# Designing a minibinder for a YbjN domain-containing protein

The target is a YbjN domain-containing protein from the Erythrobacter/Porphyrobacter group.

Target sequence: MVRLMNAIACLLFLSLSCQAHARNSAEVISASNPAGMVITLLNMGFNPELTTDPVGDPLIISRSNGGVFSVFFFGCNETTHDACQSIRLQVGYDRAKPWNPVEAMQLSAEYPFLAVRLDQEGDPFVHWDLYLGEGIPETVFVRNVRAFEKSVTLAAELVYAEEKADAAE

Starting binder, the first reference: MSIEDIQKASDKMVGRTVKGKRIIMVLVFGLKDEEGREMALVLVWYEQDGKLRLKEAVVPKEEFAKDVEKNQLRTLKLVD

Backbone model:
Amino acid sequence: MVRLMNAIACLLFLSLSCQAHARNSAEVISASNPAGMVITLLNMGFNPELTTDPVGDPLIISRSNGGVFSVFFFGCNETTHDACQSIRLQVGYDRAKPWNPVEAMQLSAEYPFLAVRLDQEGDPFVHWDLYLGEGIPETVFVRNVRAFEKSVTLAAELVYAEEKADAAE
Amino acid sequence: MSIEDIQKASDKMVGRTVKGKRIIMVLVFGLKDEEGREMALVLVWYEQDGKLRLKEAVVPKEEFAKDVEKNQLRTLKLVD
Repeated sequence: MVRLMNAIACLLFLSLSCQAHARNSAEVISASNPAGMVITLLNMGFNPELTTDPVGDPLIISRSNGGVFSVFFFGCNETTHDACQSIRLQVGYDRAKPWNPVEAMQLSAEYPFLAVRLDQEGDPFVHWDLYLGEGIPETVFVRNVRAFEKSVTLAAELVYAEEKADAAE
Repeated sequence: MSIEDIQKASDKMVGRTVKGKRIIMVLVFGLKDEEGREMALVLVWYEQDGKLRLKEAVVPKEEFAKDVEKNQLRTLKLVD
């Protein structure tokens, strides 16, 4: 599990954290600063990677031992692909069979900080959008990401429950 | 195959159309599951019916590598 590597990372984070906290505008998270968001995700214990999507907008892939989620950026300048205003936290699932839309809709009703959609093949995407504007407090960002992560973990059992029951038979 | 080799092979699929889905971009990231199995996170953007769409999945690395060697995306259900 990636948590086993935290001892080495903790030593490195202690020295870096002193410098970062002293500078402190890091207490605000915005979509216009994807690099700053990467730092916050690192401090939360994820392994984020900043890249770009097909149109050039920022994209963060945030990995951990137990899962992965993507951060998509919206409201970006169409030419420079910066100054983005909002993000989407997202996890996609790949079912063997199309999922029942009524069951998919129940995820949003049962779990907070989680919306669901089905693609044309009936595979679910779960996501949560945050409008960041000029920035939100880092603690608010962290709580939204943790809430999303927790709901996704619990919801994953429902996404695959039917297929697991069928395979066991 | 390394992730870099798989990414390079996946790049060759850009521009191909599969069942009305024109491949725009493929990103491949390596990871391991709890049991140490080699996995890949794969994101495929494609255009269909004038709209940009995304297929995203975590799949066994070796199975996806076999797909891209055959110019296929069957592990993501983007089949010919």

Every structure, and every verdict on whether an edit strengthens, weakens or preserves binding, is computed rather than measured.

## Round 1

What happens when K55F puts an aromatic ring on the binder's fourth strand?

Result: A predicted loss, so the reference stands. Binder Lys55 forms salt bridges with target Asp119, Glu121 and Asp123, whereas the variant cannot be placed reliably. This acidic cluster probably needs a positive partner, which phenylalanine cannot supply.

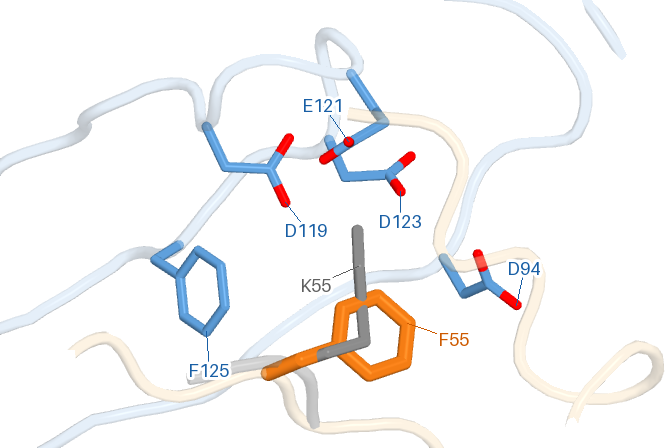
K55F overlaid on the reference pose, with the old side chain gray, the new one orange and target residues, including Asp119, Glu121 and Asp123, blue. The close-ups each come from a single predicted structure, whose polar contacts are dashed; the discussion ignores those that don't recur across predictions.

## Round 2

How does M25K, adding a charge to the second strand, fare?

Result: A large predicted gain makes this the reference. Binder Met25 rests against target Asp53 and Pro54. Lys25 keeps the proline contact and hydrogen-bonds to the backbone of target Thr52. Lysine plausibly suits the site because its hydrocarbon stem packs while its tip donates a hydrogen bond.

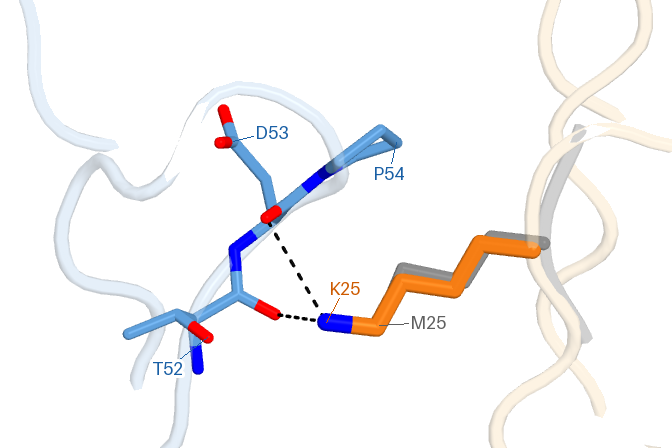
M25K beside target Thr52, Asp53 and Pro54.

## Round 3

What follows from R53A and K55Q on the fourth strand, with K77R in a loop?

Result: The set is predicted to be very damaging and is discarded. In the reference, binder Arg53 hydrogen-bonds to target Gln120, binder Lys55 meets the acidic cluster, and binder Lys77 engages target Asp94 and the Arg95 backbone. The variant has no dependable pose. Neutralizing position 55 is again a suspect, though the other edits may contribute.

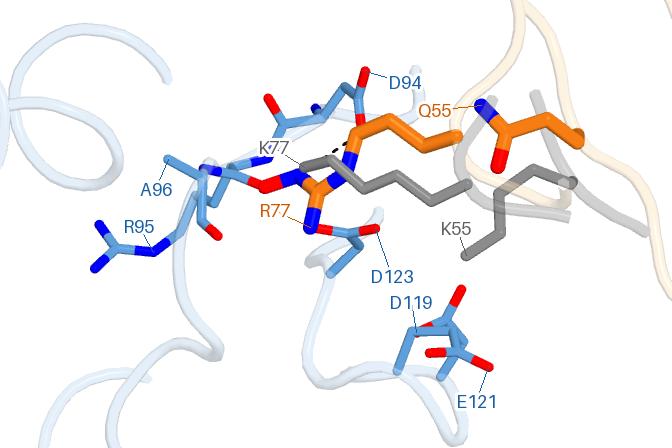
K77R and K55Q with target Asp94, Arg95, Asp119, Glu121 and Asp123.

## Round 4

What about L31F on the second strand, paired with the loop edit E34K?

Result: The pair is predicted to be helpful and is carried forward. Binder Leu31 contacts target Val68, while the larger Phe31 also reaches target Arg63 and Gly67. Binder position 34 only grazes the target, before and after. Elsewhere, binder Val58 gains a backbone hydrogen bond with target Gly92. Broader packing by the ring is an attractive explanation, but this round cannot separate the edits.

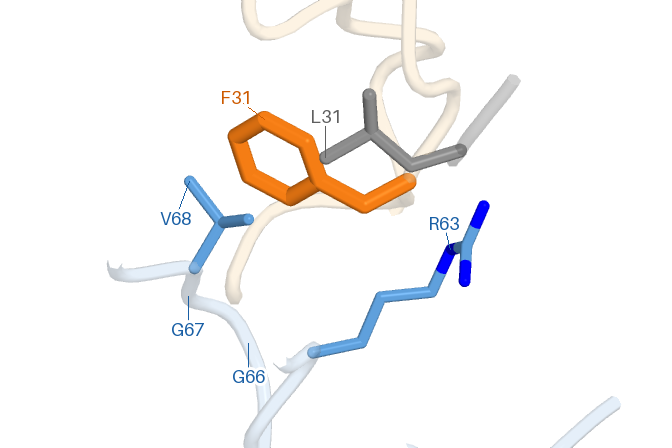
L31F beside target Arg63, Gly66, Gly67 and Val68.

## Round 5

Where do R22K on the second strand, F64I on the second helix and K70Y on the third helix lead?

Result: The variant is far inferior by the score and is dropped. None of the original residues steadily touches the target, yet the edited binder cannot be positioned with confidence. The contacts do not explain this.

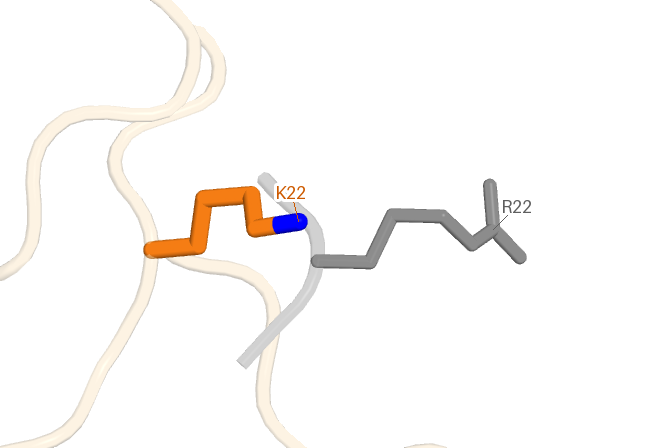
R22K overlaid on the reference pose, with no target residue close enough to draw.

## Round 6

What does M13L do in the first helix?

Result: It is predicted to be harmless but no improvement, so the reference keeps Met13. Neither hydrophobic side chain makes lasting contact with the target.

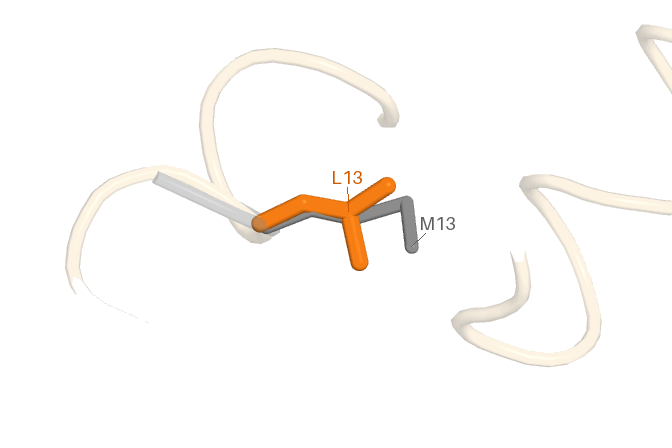
M13L, with no target residue within drawing range.

## Round 7

How do L27K on the second strand, K34R in a loop and L52I on the fourth strand work together?

Result: They are predicted to be tolerated, with about no change, and are not kept. Binder Leu27 only skims the target, whereas Lys27 forms a salt bridge with target Glu49 and lies against Ile61. Binder Arg34 settles onto target Gly66 and Thr153, and binder position 52 still just brushes target Val55. Extra contacts need not improve a prediction.

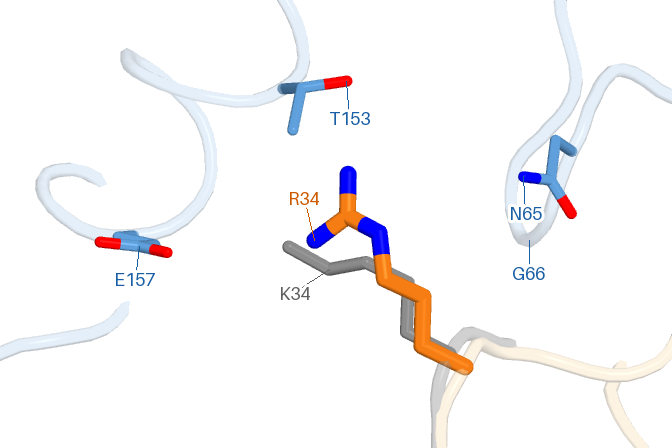
K34R near target Asn65, Gly66, Thr153 and Glu157.

## Round 8

What if F31N puts a small amide on the second strand?

Result: It is strongly disfavored by the calculation, so binder Phe31 stays. Asn31 still meets target Val68 but gives up the packing against target Arg63 and Gly67. The backbones of binder Gly30 and Val58 also lose their hydrogen bonds to target Arg63 and Gly92, respectively. This lone edit suggests that a bulky nonpolar group here helps seat the binder's strands.

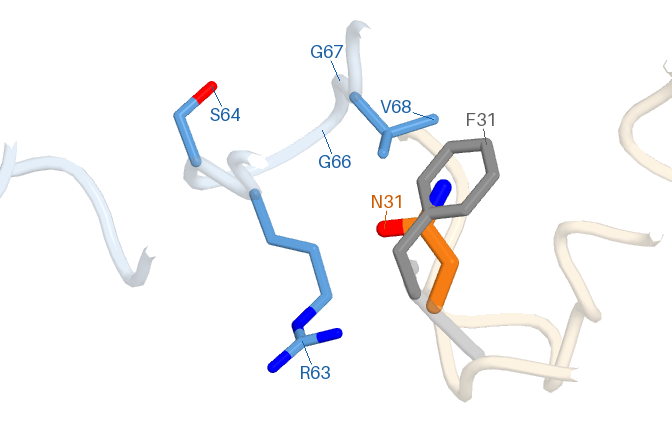
F31N with target Arg63, Gly67 and Val68.

## Round 9

How does E56L, removing a charge from the fourth strand, compare?

Result: It is about level by the score, and the reference is unchanged. Binder Glu56 hydrogen-bonds to target Ser70, Gln90 and the Gly92 backbone. Leu56 loses these bonds and nestles against target Phe72 and Phe125. Hydrophobic packing may compensate at this mixed polar and aromatic site, though contacts shift elsewhere too.

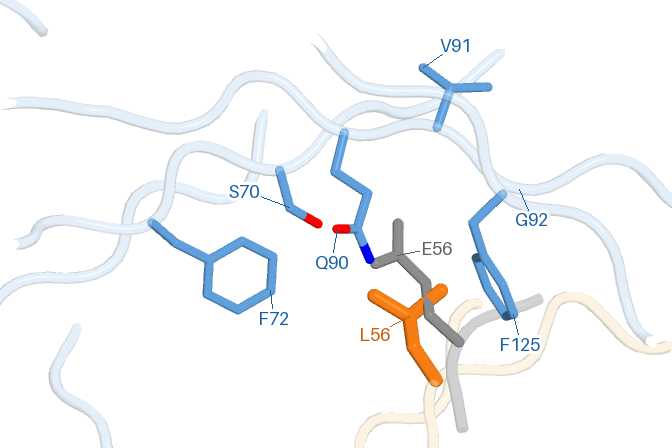
E56L among target Ser70, Phe72, Gln90, Gly92 and Phe125.

## Round 10

What comes of the loop edit K34A with L54Y and E56Q on the fourth strand?

Result: The combination is predicted to be harmful and is set aside. Binder position 34 stays peripheral, and binder Tyr54 contacts target Phe72 as leucine does. Binder Gln56 retains target Gln90 and Phe125 but loses the hydrogen bonds to Ser70 and Gly92. Salt bridges from binder Lys21 and Lys77 also vanish. A thinner polar network may be responsible, but no single edit can be blamed.

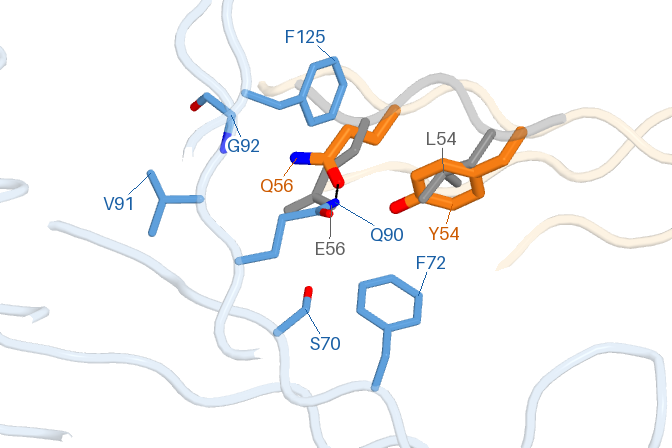
E56Q and L54Y near target Ser70, Phe72, Gln90 and Phe125.

## Round 11

What would you expect from L27T, L43K and E56K, on the second, third and fourth strands?

Result: A large predicted loss leaves the reference in place. Binder Leu27 makes only faint contact, but binder Leu43 sits against target Ile61 and Phe72, and binder Glu56 supplies hydrogen bonds. No trustworthy pose emerges for the variant. A charge on that hydrophobic patch could be costly, as could the charge reversal at position 56.

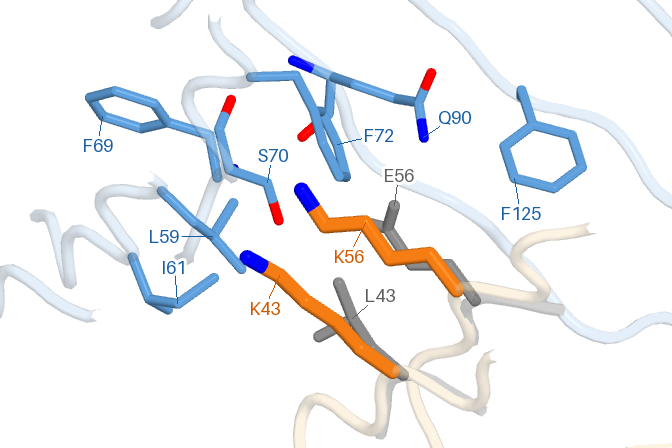
E56K and L43K overlaid on the reference pose, near target Ile61, Ser70, Phe72 and Gln90.

## Round 12

How about A57R on the fourth strand, N71I on the third helix and D80N at the chain's end?

Result: This set is favored by the calculation and becomes the reference. Binder Ala57 scarcely reaches the target, while Arg57 forms salt bridges with target Asp94 and Asp123 and hydrogen-bonds to the Arg95 backbone. Binder positions 71 and 80 have no steady contact in either design. Charge pairing may help, but its effect is not isolated.

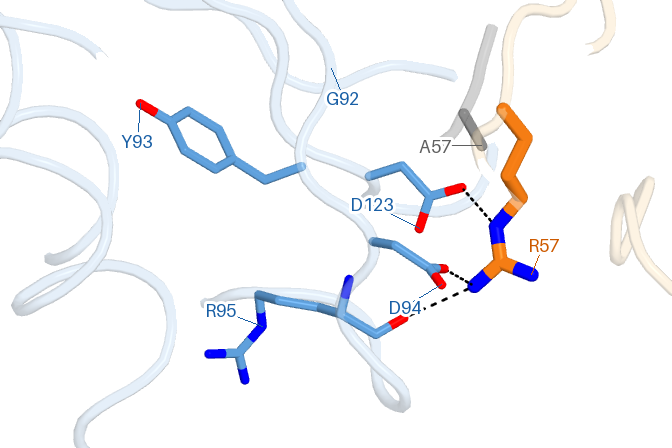
A57R with target Asp94, Arg95 and Asp123.

## Round 13

What do I24R and K32R on the second strand do alongside the loop edit L78I?

Result: They are predicted to be very harmful and are left behind. Binder Ile24 leans on target Pro54, while binder Lys32 and Leu78 make only glancing contacts. The variant's placement is uncertain. Arginine may spoil the nonpolar fit against proline, though any of the edits could matter.

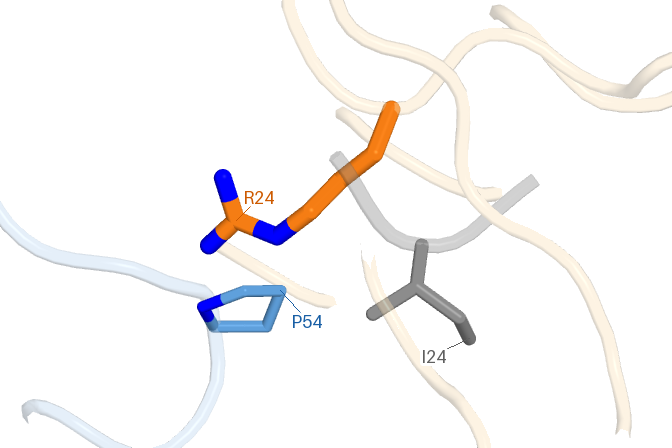
I24R overlaid on the reference pose beside target Pro54.

## Round 14

What happens with L41M on the third strand, plus L52F and R57L on the fourth?

Result: The calculation strongly disfavors them, and the reference holds. Binder Met41 keeps target Val68 but trades Ile61 for Phe69, and binder position 52 remains marginal. Binder Leu57 lies against target Asp94 without arginine's salt bridges or hydrogen bond. A bulky nonpolar group beside that acid may be costly, as may the shifted packing at position 41.

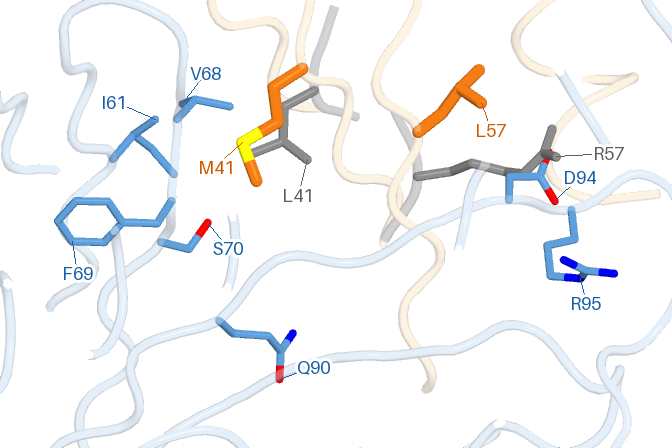
L41M and R57L with target Ile61, Val68, Phe69, Asp94 and Arg95.

## Round 15

How does R57A on the fourth strand fare with the helix edits F64I and Q72V?

Result: The set is predicted to be advantageous and is adopted. Binder Ala57 gives up arginine's polar bonds and simply touches target Asp94, while binder Lys21 and Arg53 regain their links to target Glu121 and Gln120, respectively. Neither helix position steadily contacts the target, before or after. Arginine at 57 is thus dispensable here, and F64I, also part of round 5, is not damaging in every setting. Which edit drives the gain is unresolved.

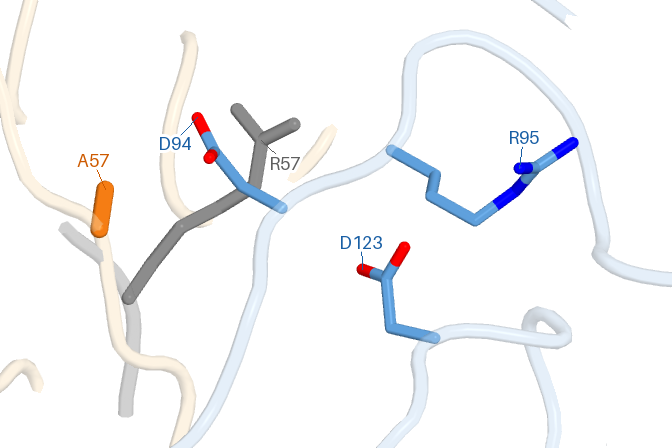
R57A beside target Asp94, Arg95 and Asp123.

## What does this target want from a binder?

The round 15 design is the best overall, far superior to the start by the score, with a confidently predicted interface. It carries M25K, L31F, E34K, F64I, N71I, Q72V and D80N.

Final sequence: MSIEDIQKASDKMVGRTVKGKRIIKVLVFGFKDKEGREMALVLVWYEQDGKLRLKEAVVPKEEIAKDVEKIVLRTLKLVN

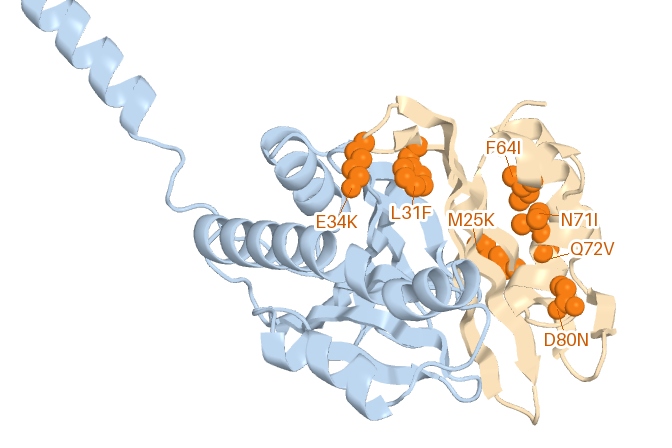
The final complex, with the target pale blue, the binder pale orange and side chains that differ from the start as orange spheres.

Single edits give the clearest lessons. The predictions favor a binder with positive Lys55 facing the target's acidic cluster, Lys25 reaching the target's Thr52 backbone, and bulky Phe31 covering the target's Arg63, Gly67 and Val68.

The favored design also keeps hydrophobic binder residues Ile24, Phe29, Leu41, Leu43, Trp45 and Leu54 over target Pro54, Leu59, Ile61, Val68 and Phe72, with binder Lys21, Arg53 and Lys77 adding polar links. Binder position 56 accepts glutamate or leucine, and position 57 appears in favored designs as alanine or arginine.

The predictions argue against removing the charge at binder position 55 or putting a small polar residue at 31. Less certainly, because those edits come in groups, they also favor avoiding positive charges at 24, 43 and 56, and leucine at 57.